# Tuning an antibody against an EthD family reductase

The target is an EthD family reductase from Alphaproteobacteria, or possibly one domain of it. The site is mostly helical, with contributions from strands and a loop, and mixes hydrophobic side chains with charged ones.

Target sequence: MARMVIIYRKPADVEAFERHYFETHVPLVRKIPGFRKYEISRGPVAVLAGSPDVHLVATVYFDDFEAMKRGFASPEGQAAGADRRIYAPDDSGVQIFAFDDHAV

Starting antibody Fv: VH: EVQLVQSGAEVKKPGSSVKVSCKASGYTFSTSEISWVRQAPGQGLEWMGVIQIFFDATNYAQKFQGRVTITADESTSTAYMELSSLRSEDTAVYYCARLKRQGSLYLDYWGQGTLVTVSS VL: NFMLTQPHSVSESPGKTVTISCTRSSGSINIYGVQWYQQRPGSAPTTVIYEGKKRFSGVPDRFSGSIDSSSNSASLTISGLKTEDEADYYCQSDNGPPITLVFGGGTKLTVL

In silico complex, binder last:
Amino acid sequence: MARMVIIYRKPADVEAFERHYFETHVPLVRKIPGFRKYEISRGPVAVLAGSPDVHLVATVYFDDFEAMKRGFASPEGQAAGADRRIYAPDDSGVQIFAFDDHAV
Amino acid sequence: EVQLVQSGAEVKKPGSSVKVSCKASGYTFSTSEISWVRQAPGQGLEWMGVIQIFFDATNYAQKFQGRVTITADESTSTAYMELSSLRSEDTAVYYCARLKRQGSLYLDYWGQGTLVTVSS
Amino acid sequence: NFMLTQPHSVSESPGKTVTISCTRSSGSINIYGVQWYQQRPGSAPTTVIYEGKKRFSGVPDRFSGSIDSSSNSASLTISGLKTEDEADYYCQSDNGPPITLVFGGGTKLTVL
Repeated sequence: MARMVIIYRKPADVEAFERHYFETHVPLVRKIPGFRKYEISRGPVAVLAGSPDVHLVATVYFDDFEAMKRGFASPEGQAAGADRRIYAPDDSGVQIFAFDDHAV
Repeated sequence: EVQLVQSGAEVKKPGSSVKVSCKASGYTFSTSEISWVRQAPGQGLEWMGVIQIFFDATNYAQKFQGRVTITADESTSTAYMELSSLRSEDTAVYYCARLKRQGSLYLDYWGQGTLVTVSS
Repeated sequence: NFMLTQPHSVSESPGKTVTISCTRSSGSINIYGVQWYQQRPGSAPTTVIYEGKKRFSGVPDRFSGSIDSSSNSASLTISGLKTEDEADYYCQSDNGPPITLVFGGGTKLTVL
């Protein structure tokens, strides 16, 4: 299984971020073909080590890397990716990771 | 020291195709985006299309849809632009440039350009 | 689909100030932003301004950018003009999704 993990730092306007994210962005992500699961952090994020200032952690799961690449290359995936400029326009306020799962 | 180095000038006949290469160095190619822009003699800049290399996702300007193909080879850190069914009005300098996302979409580093001449 | 409109040419004397306009035909210029590129004869373009007003690395502070929301336009301002500033200047903005870049028609700056 493959994942995309998105880490958002605290936005300048938390209420505007929350409103747009849940009302617009989440529905767009749910249209991406081939995703299996979409999860978000609930409430405040505790930073136990490392850099502080994490507002929301999102994870989108796919069967594998090929499924993830197809999903994000689709019109729906491109629309979801482009939507981020509206609620998180500062690139320094977001980190995005993509990786395969490896059971140990 | 980001560098984009393009293939040399080409002379083509009408109806043929051309494939221009753009070799990248000094940064992580696989997670980057490359745009292609052309400039006919004495004319302005014209955007042709883009590739998001990680997703193998392309988008082309409507004017070039059906004639342009943009690809990338991660093993050689090289992007390609192929333009088919060439006509005399396709005579131009063709540039590759790295696309950056930082609030807006902009081109930060440019290749040196490749002159393509289409003549009978 | 949108257009960016620039004047065809501008001229001014060394040491003076010039402003080049760029008007976006549809969609808010504040939302999409504007970039400016300089192209000297026989050379590839180089990036001058991005996100309306941010100077690219190595660009002198006599180059500045601004946005006027009421006219849906951007401006590139060059103060203390030097002869080496003689070039073509292009504005650029975008649409999305999908990603689409659009250039203005270009402005030839002559320094007399």

Every structure and binding outcome here comes from computation, and none from measurement. Antibody residues carry HC (heavy chain) or LC (light chain), and unprefixed residues belong to the target. Numbering runs sequentially along each chain.

At the start, HC F54 lies against target F65, K69 and A98, and HC F55 against M4, K69 and F72. HC Q52 hydrogen-bonds to Q78, and LC D94 forms a salt bridge with R85. Each trial mutates the best design so far, called the parent.

## Trial 1: HC L105V

Honestly, the HC L105V mutant looks like an improvement in predicted binding. Leucine and valine both only graze R85 from this CDR-H3 position. Elsewhere, HC Q102 loses a backbone hydrogen bond to D91, and LC E51 comes close to that similarly charged residue, so the contacts don't explain the gain. This becomes the parent.

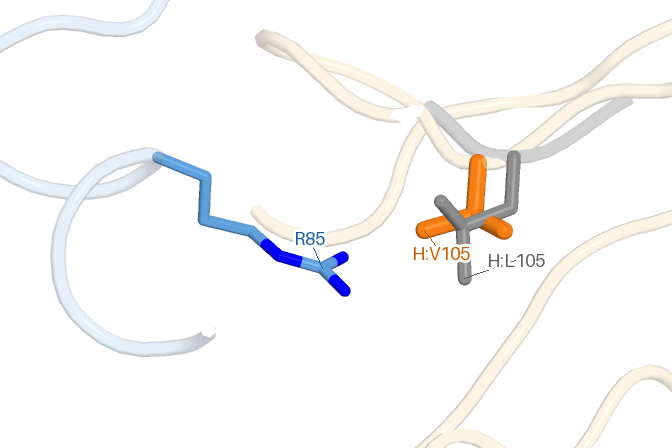
HC L105V beside target R85, with the old side chain gray, the new one orange and the target blue. These views use one predicted model apiece and draw its polar contacts as dashes; the text goes by what most predictions agree on, which may be fewer bonds.

## Trial 2: HC F55H

Incorporating HC F55H is predicted to reduce affinity sharply. The CDR-H2 phenylalanine rests on M4, K69 and F72, while the mutant cannot be placed reliably. Histidine is smaller and more polar, likely a poor match for this greasy patch. The parent stays.

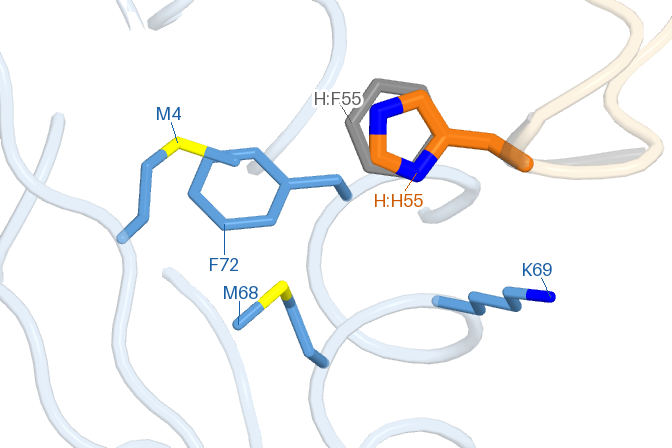
HC F55H laid onto the parent's pose, with target M4, M68, K69 and F72.

## Trial 3: HC R101W and HC Q102L

Here it is HC R101W with HC Q102L, and predicted binding worsens greatly. In the parent, HC R101 brushes Q78 and R84, while HC Q102 sits against D90 and D91 and hydrogen-bonds to the D90 backbone. The mutant has no dependable pose and is dropped. Leucine's side chain cannot make that bond, though the bulky tryptophan could also be responsible.

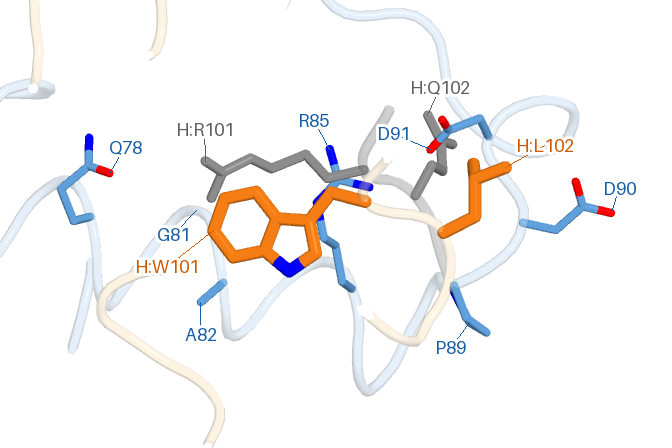
HC R101W and HC Q102L, with target residues including Q78, R85, D90 and D91.

## Trial 4: HC Q52Y and HC V105L

HC Q52Y with HC V105L probably impairs binding, by a large computed margin. No convincing complex forms, so the parent stays. Tyrosine may be too large to reproduce the glutamine's hydrogen bond to Q78. The other mutation undoes the earlier gain near R85, so the blame may be shared.

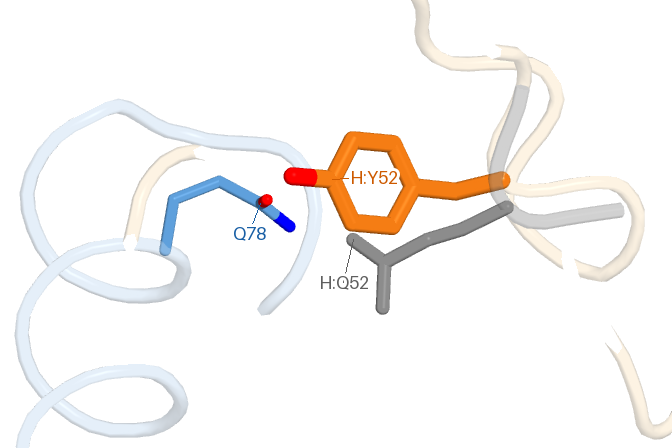
HC Q52Y laid onto the parent's pose, next to target Q78.

## Trial 5: HC R101K and LC Y32W

The HC R101K, LC Y32W mutant looks like a big step backward in the prediction. The lysine grazes D91 where arginine grazed Q78 and R84, and the CDR-L1 tryptophan skims R85 as tyrosine did. LC P97 loses its contact with A79, and LC E51 is no longer near D91. These modest shifts hardly explain so large a drop. Neither mutation is kept.

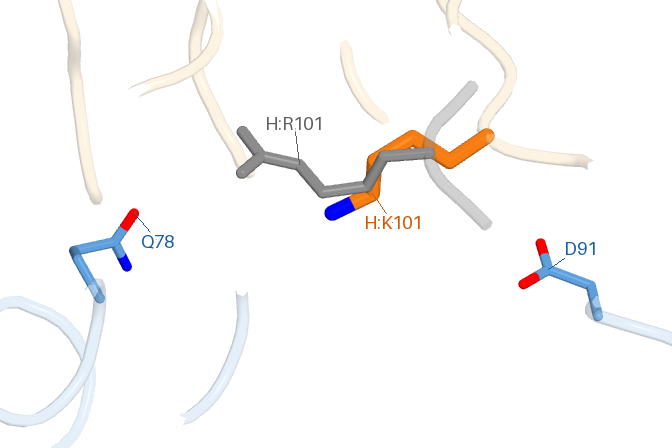
HC R101K with target Q78 and D91.

## Trial 6: HC F55G and LC D94Y

Incorporating HC F55G and LC D94Y is expected to cut affinity severely. Glycine removes the ring that covers M4, K69 and F72, and tyrosine removes the CDR-L3 charge that pairs with R85. Either loss could explain why the antibody finds no clear placement. The parent stands.

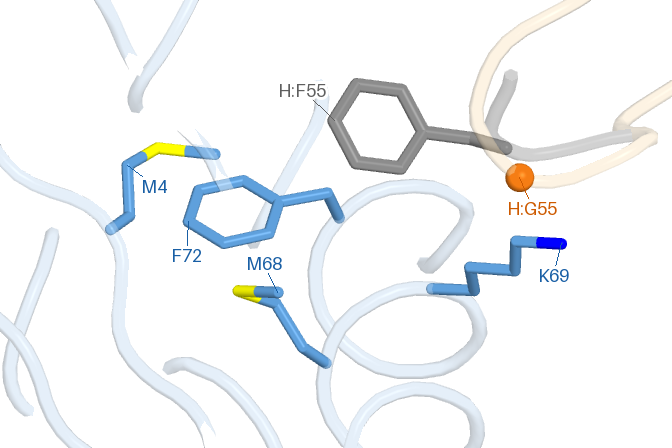
HC F55G with target M4, M68, K69 and F72.

## Trial 7: HC F54L and LC I31N

This time it is HC F54L with LC I31N, and modelled binding falls steeply. The pose becomes uncertain, and both are discarded. Leucine lacks the flat ring that lies on F65, K69 and A98, while asparagine puts a polar group where isoleucine lightly meets R85 and I86. Either may cost hydrophobic contact.

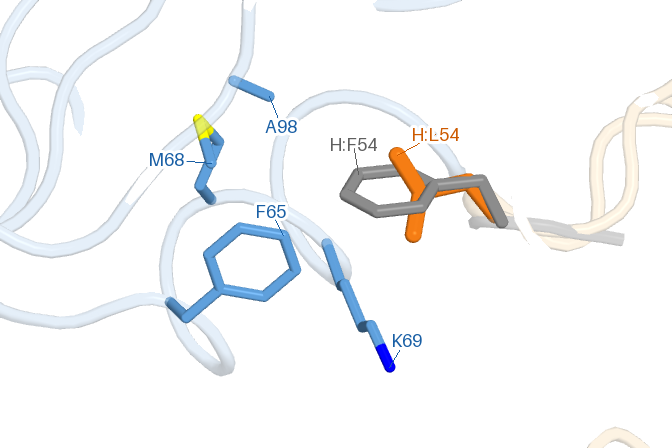
HC F54L with target F65, M68, K69 and A98.

## Trial 8: HC F54Y and LC Y32L

HC F54Y plus LC Y32L probably impairs binding, and the predicted loss is large. One adds a hydroxyl to the ring facing F65, K69 and A98, and the other removes an aromatic ring at the edge of R85. Without a trustworthy pose, the cause stays unresolved. The parent is unchanged.

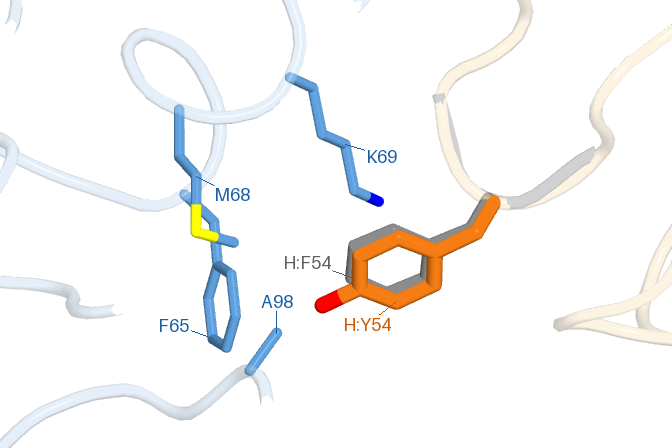
HC F54Y with target F65, M68, K69 and A98.

## Trial 9: HC F55I

Honestly, the HC F55I mutant looks like a major step backward in computed binding. It has no reliable pose and is set aside. Isoleucine is hydrophobic but shorter and branched, which suggests that M4, K69 and F72 need phenylalanine's reach and flat shape as well as its greasiness.

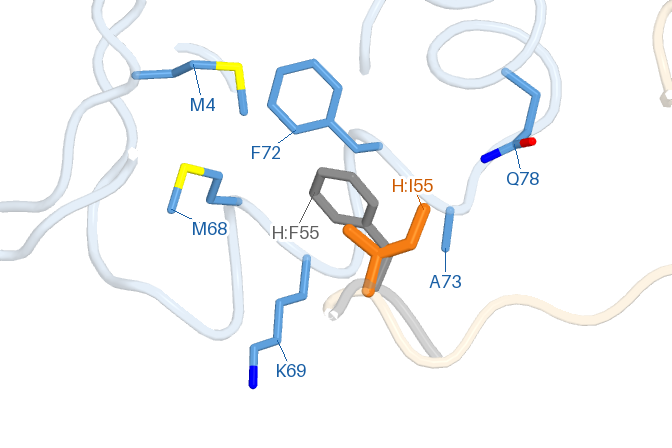
HC F55I among target residues including M4, K69, F72 and A73.

## Trial 10: HC F54Y and HC Q102W

Incorporating HC F54Y and HC Q102W is predicted to reduce affinity greatly. The pair alters the ring on F65, K69 and A98 and replaces the glutamine bonded to the D90 backbone. This parent may not accommodate the combined bulk, but there is no credible pose to check. The mutant is dropped.

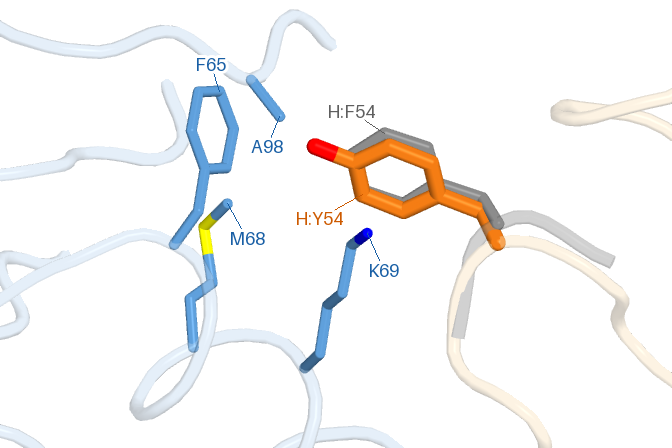
HC F54Y beside target F65, M68, K69 and A98.

## Trial 11: LC G33Q and LC I99L

Now it is LC G33Q with LC I99L, and predicted binding improves. LC position 33 has no consistent target contact before or after, and the CDR-L3 leucine gives up isoleucine's faint touch on A82 and R85. The benefit may be indirect, perhaps through loop shape, and can't be assigned to either mutation. Both join the parent.

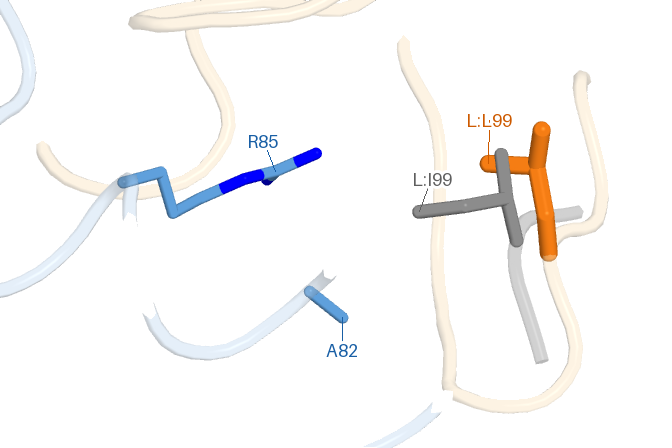
LC I99L with target A82 and R85.

## Trial 12: LC I31K and LC D94E

LC I31K with LC D94E probably impairs binding, according to the prediction. Glutamate keeps the salt bridge to R85, but lysine loses isoleucine's light contact with R85 and I86. HC R101 also ends up near R85, a repulsion that may outweigh the relief of LC E51 parting from D91. The parent stays.

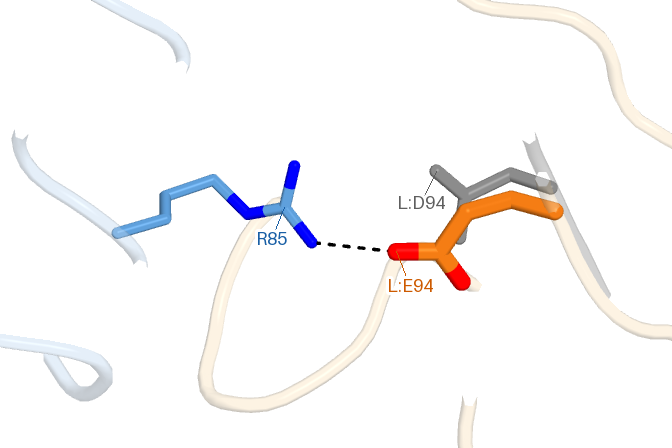
LC D94E with target R85.

## Trial 13: HC R101S

The HC R101S mutant looks like a long step backward in modelled binding. Serine, like arginine, only grazes R84, but HC Q52 loses its hydrogen bond to Q78 and LC E51 parts from D91. The damage may therefore come from shifts elsewhere in the interface. The parent is retained.

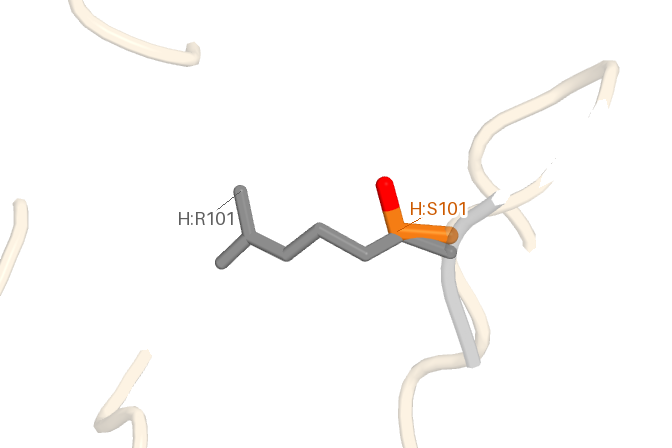
HC R101S, with no target residue close enough to draw.

## Trial 14: HC R101S and HC Q102W

Incorporating HC R101S and HC Q102W is predicted to boost affinity. Where glutamine rested on D90 and D91, tryptophan settles against M4, F72, G81 and I96 and makes a backbone hydrogen bond to R84. The serine has no lasting contact. HC S104 now hydrogen-bonds to D91 and LC Q33 to D90, while LC I31 leans on I86.

Since HC R101S alone does badly, the tryptophan makes the difference, plausibly by covering hydrophobic surface while polar neighbors take over the acidic loop. Tryptophan also appears in trial 10, so it may need the smaller serine or the light-chain mutations to help. This is the new parent.

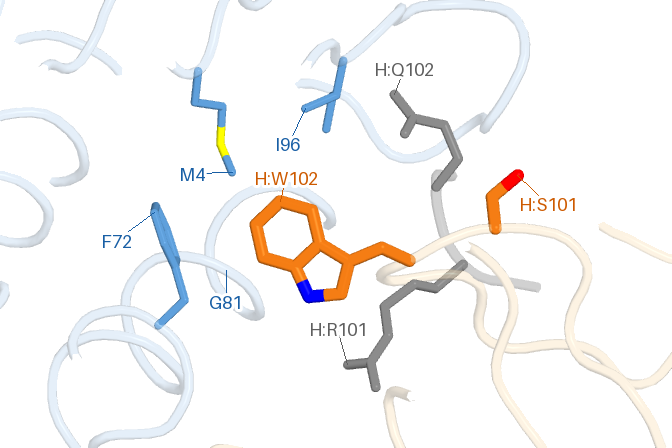
HC R101S and HC Q102W, with the old binder laid onto the new pose beside target M4, F72, G81 and I96.

## Trial 15: HC F54Y

Here it is HC F54Y alone, and predicted binding holds about level. Tyrosine keeps K69 and A98 but loses F65, and HC W102 loses G81. An aromatic ring with a hydroxyl seems acceptable, so the losses in trials 8 and 10 may reflect the partner mutations or the older background. The parent keeps phenylalanine.

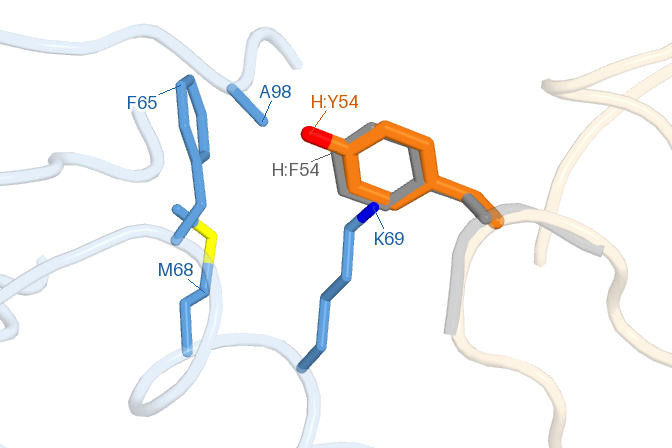
HC F54Y shown with target F65, M68, K69 and A98.

## Trial 16: HC G103V and LC E51D

HC G103V with LC E51D probably weakens binding, as modelled. Valine presses on R84 and D91 where glycine only skimmed R84, and LC P97 gains A82. However, the shorter CDR-L2 aspartate loses glutamate's contact with D90 and its hydrogen bond to the D91 backbone, while staying near D91's negative charge. The hydrogen bonds from HC W102, HC S104 and LC Q33 also vanish. Extra packing apparently can't repay those losses, and neither mutation is kept.

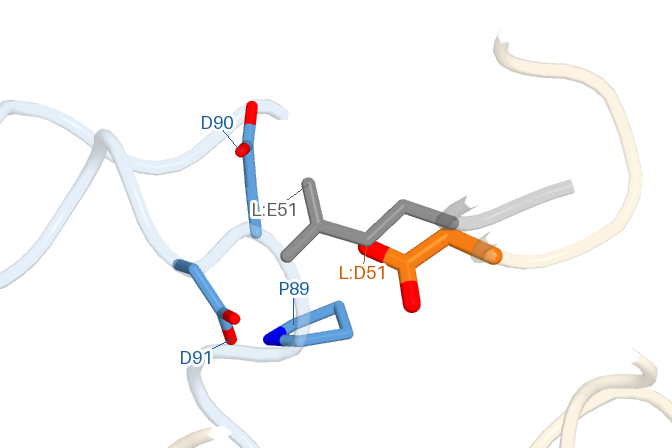
LC E51D with target P89, D90 and D91.

## Trial 17: HC Q52T and HC W102R

Honestly, the HC Q52T, HC W102R mutant looks like a severe setback in predicted binding. Threonine may be too short to reach Q78, and arginine brings a charge where tryptophan meets M4, F72 and I96. No reliable pose emerges, the effects can't be separated, and the parent stays.

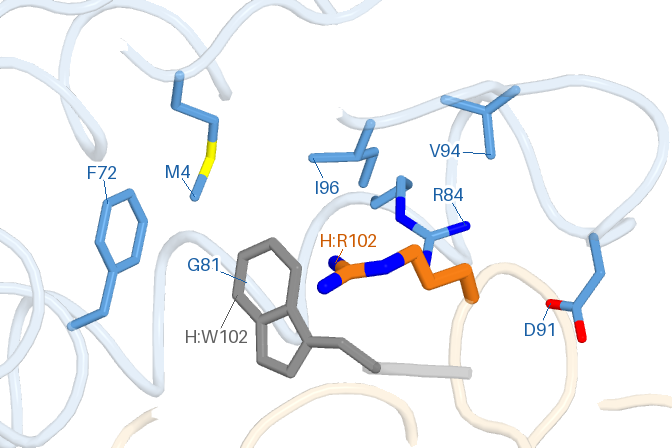
HC W102R laid onto the parent's pose, with target residues including M4, F72, R84 and I96.

## The resulting design

The best design comes from trial 14 and is predicted to bind far better than the start. It carries HC R101S, HC Q102W, HC L105V, LC G33Q and LC I99L.

Final sequence: VH: EVQLVQSGAEVKKPGSSVKVSCKASGYTFSTSEISWVRQAPGQGLEWMGVIQIFFDATNYAQKFQGRVTITADESTSTAYMELSSLRSEDTAVYYCARLKSWGSVYLDYWGQGTLVTVSS VL: NFMLTQPHSVSESPGKTVTISCTRSSGSINIYQVQWYQQRPGSAPTTVIYEGKKRFSGVPDRFSGSIDSSSNSASLTISGLKTEDEADYYCQSDNGPPLTLVFGGGTKLTVL

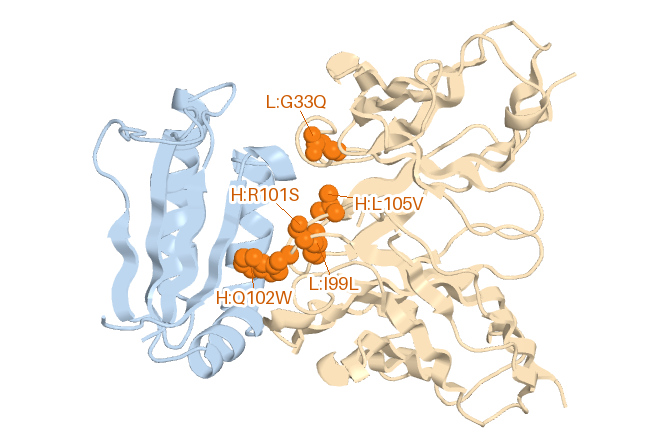
The final complex, with the target pale blue, the binder pale orange and side chains that differ from the start as orange spheres.

## What this target wants

The predictions favor aromatic side chains on the target's hydrophobic surface: phenylalanine at HC 55 against M4, K69 and F72, phenylalanine or tyrosine at HC 54 against K69 and A98, and tryptophan at HC 102 against M4, F72 and I96. That tryptophan is favored alongside serine at HC 101, a mutation to avoid on its own.

Around this core, the favored design uses polar partners. HC Q52 bonds to Q78, and acidic LC D94 pairs with R85. HC S104 and LC Q33 hydrogen-bond to the acidic loop, while LC K54 pairs with D90 and bonds to S92. LC E51 reaches the D91 backbone despite the like charges nearby.

The predictions argue against smaller or more polar replacements for HC F55. More tentatively, since the evidence comes from paired mutations, they disfavor replacing HC Q52, putting a charge at HC 102, or trading the hydrogen bonds around D90 and D91 for extra packing.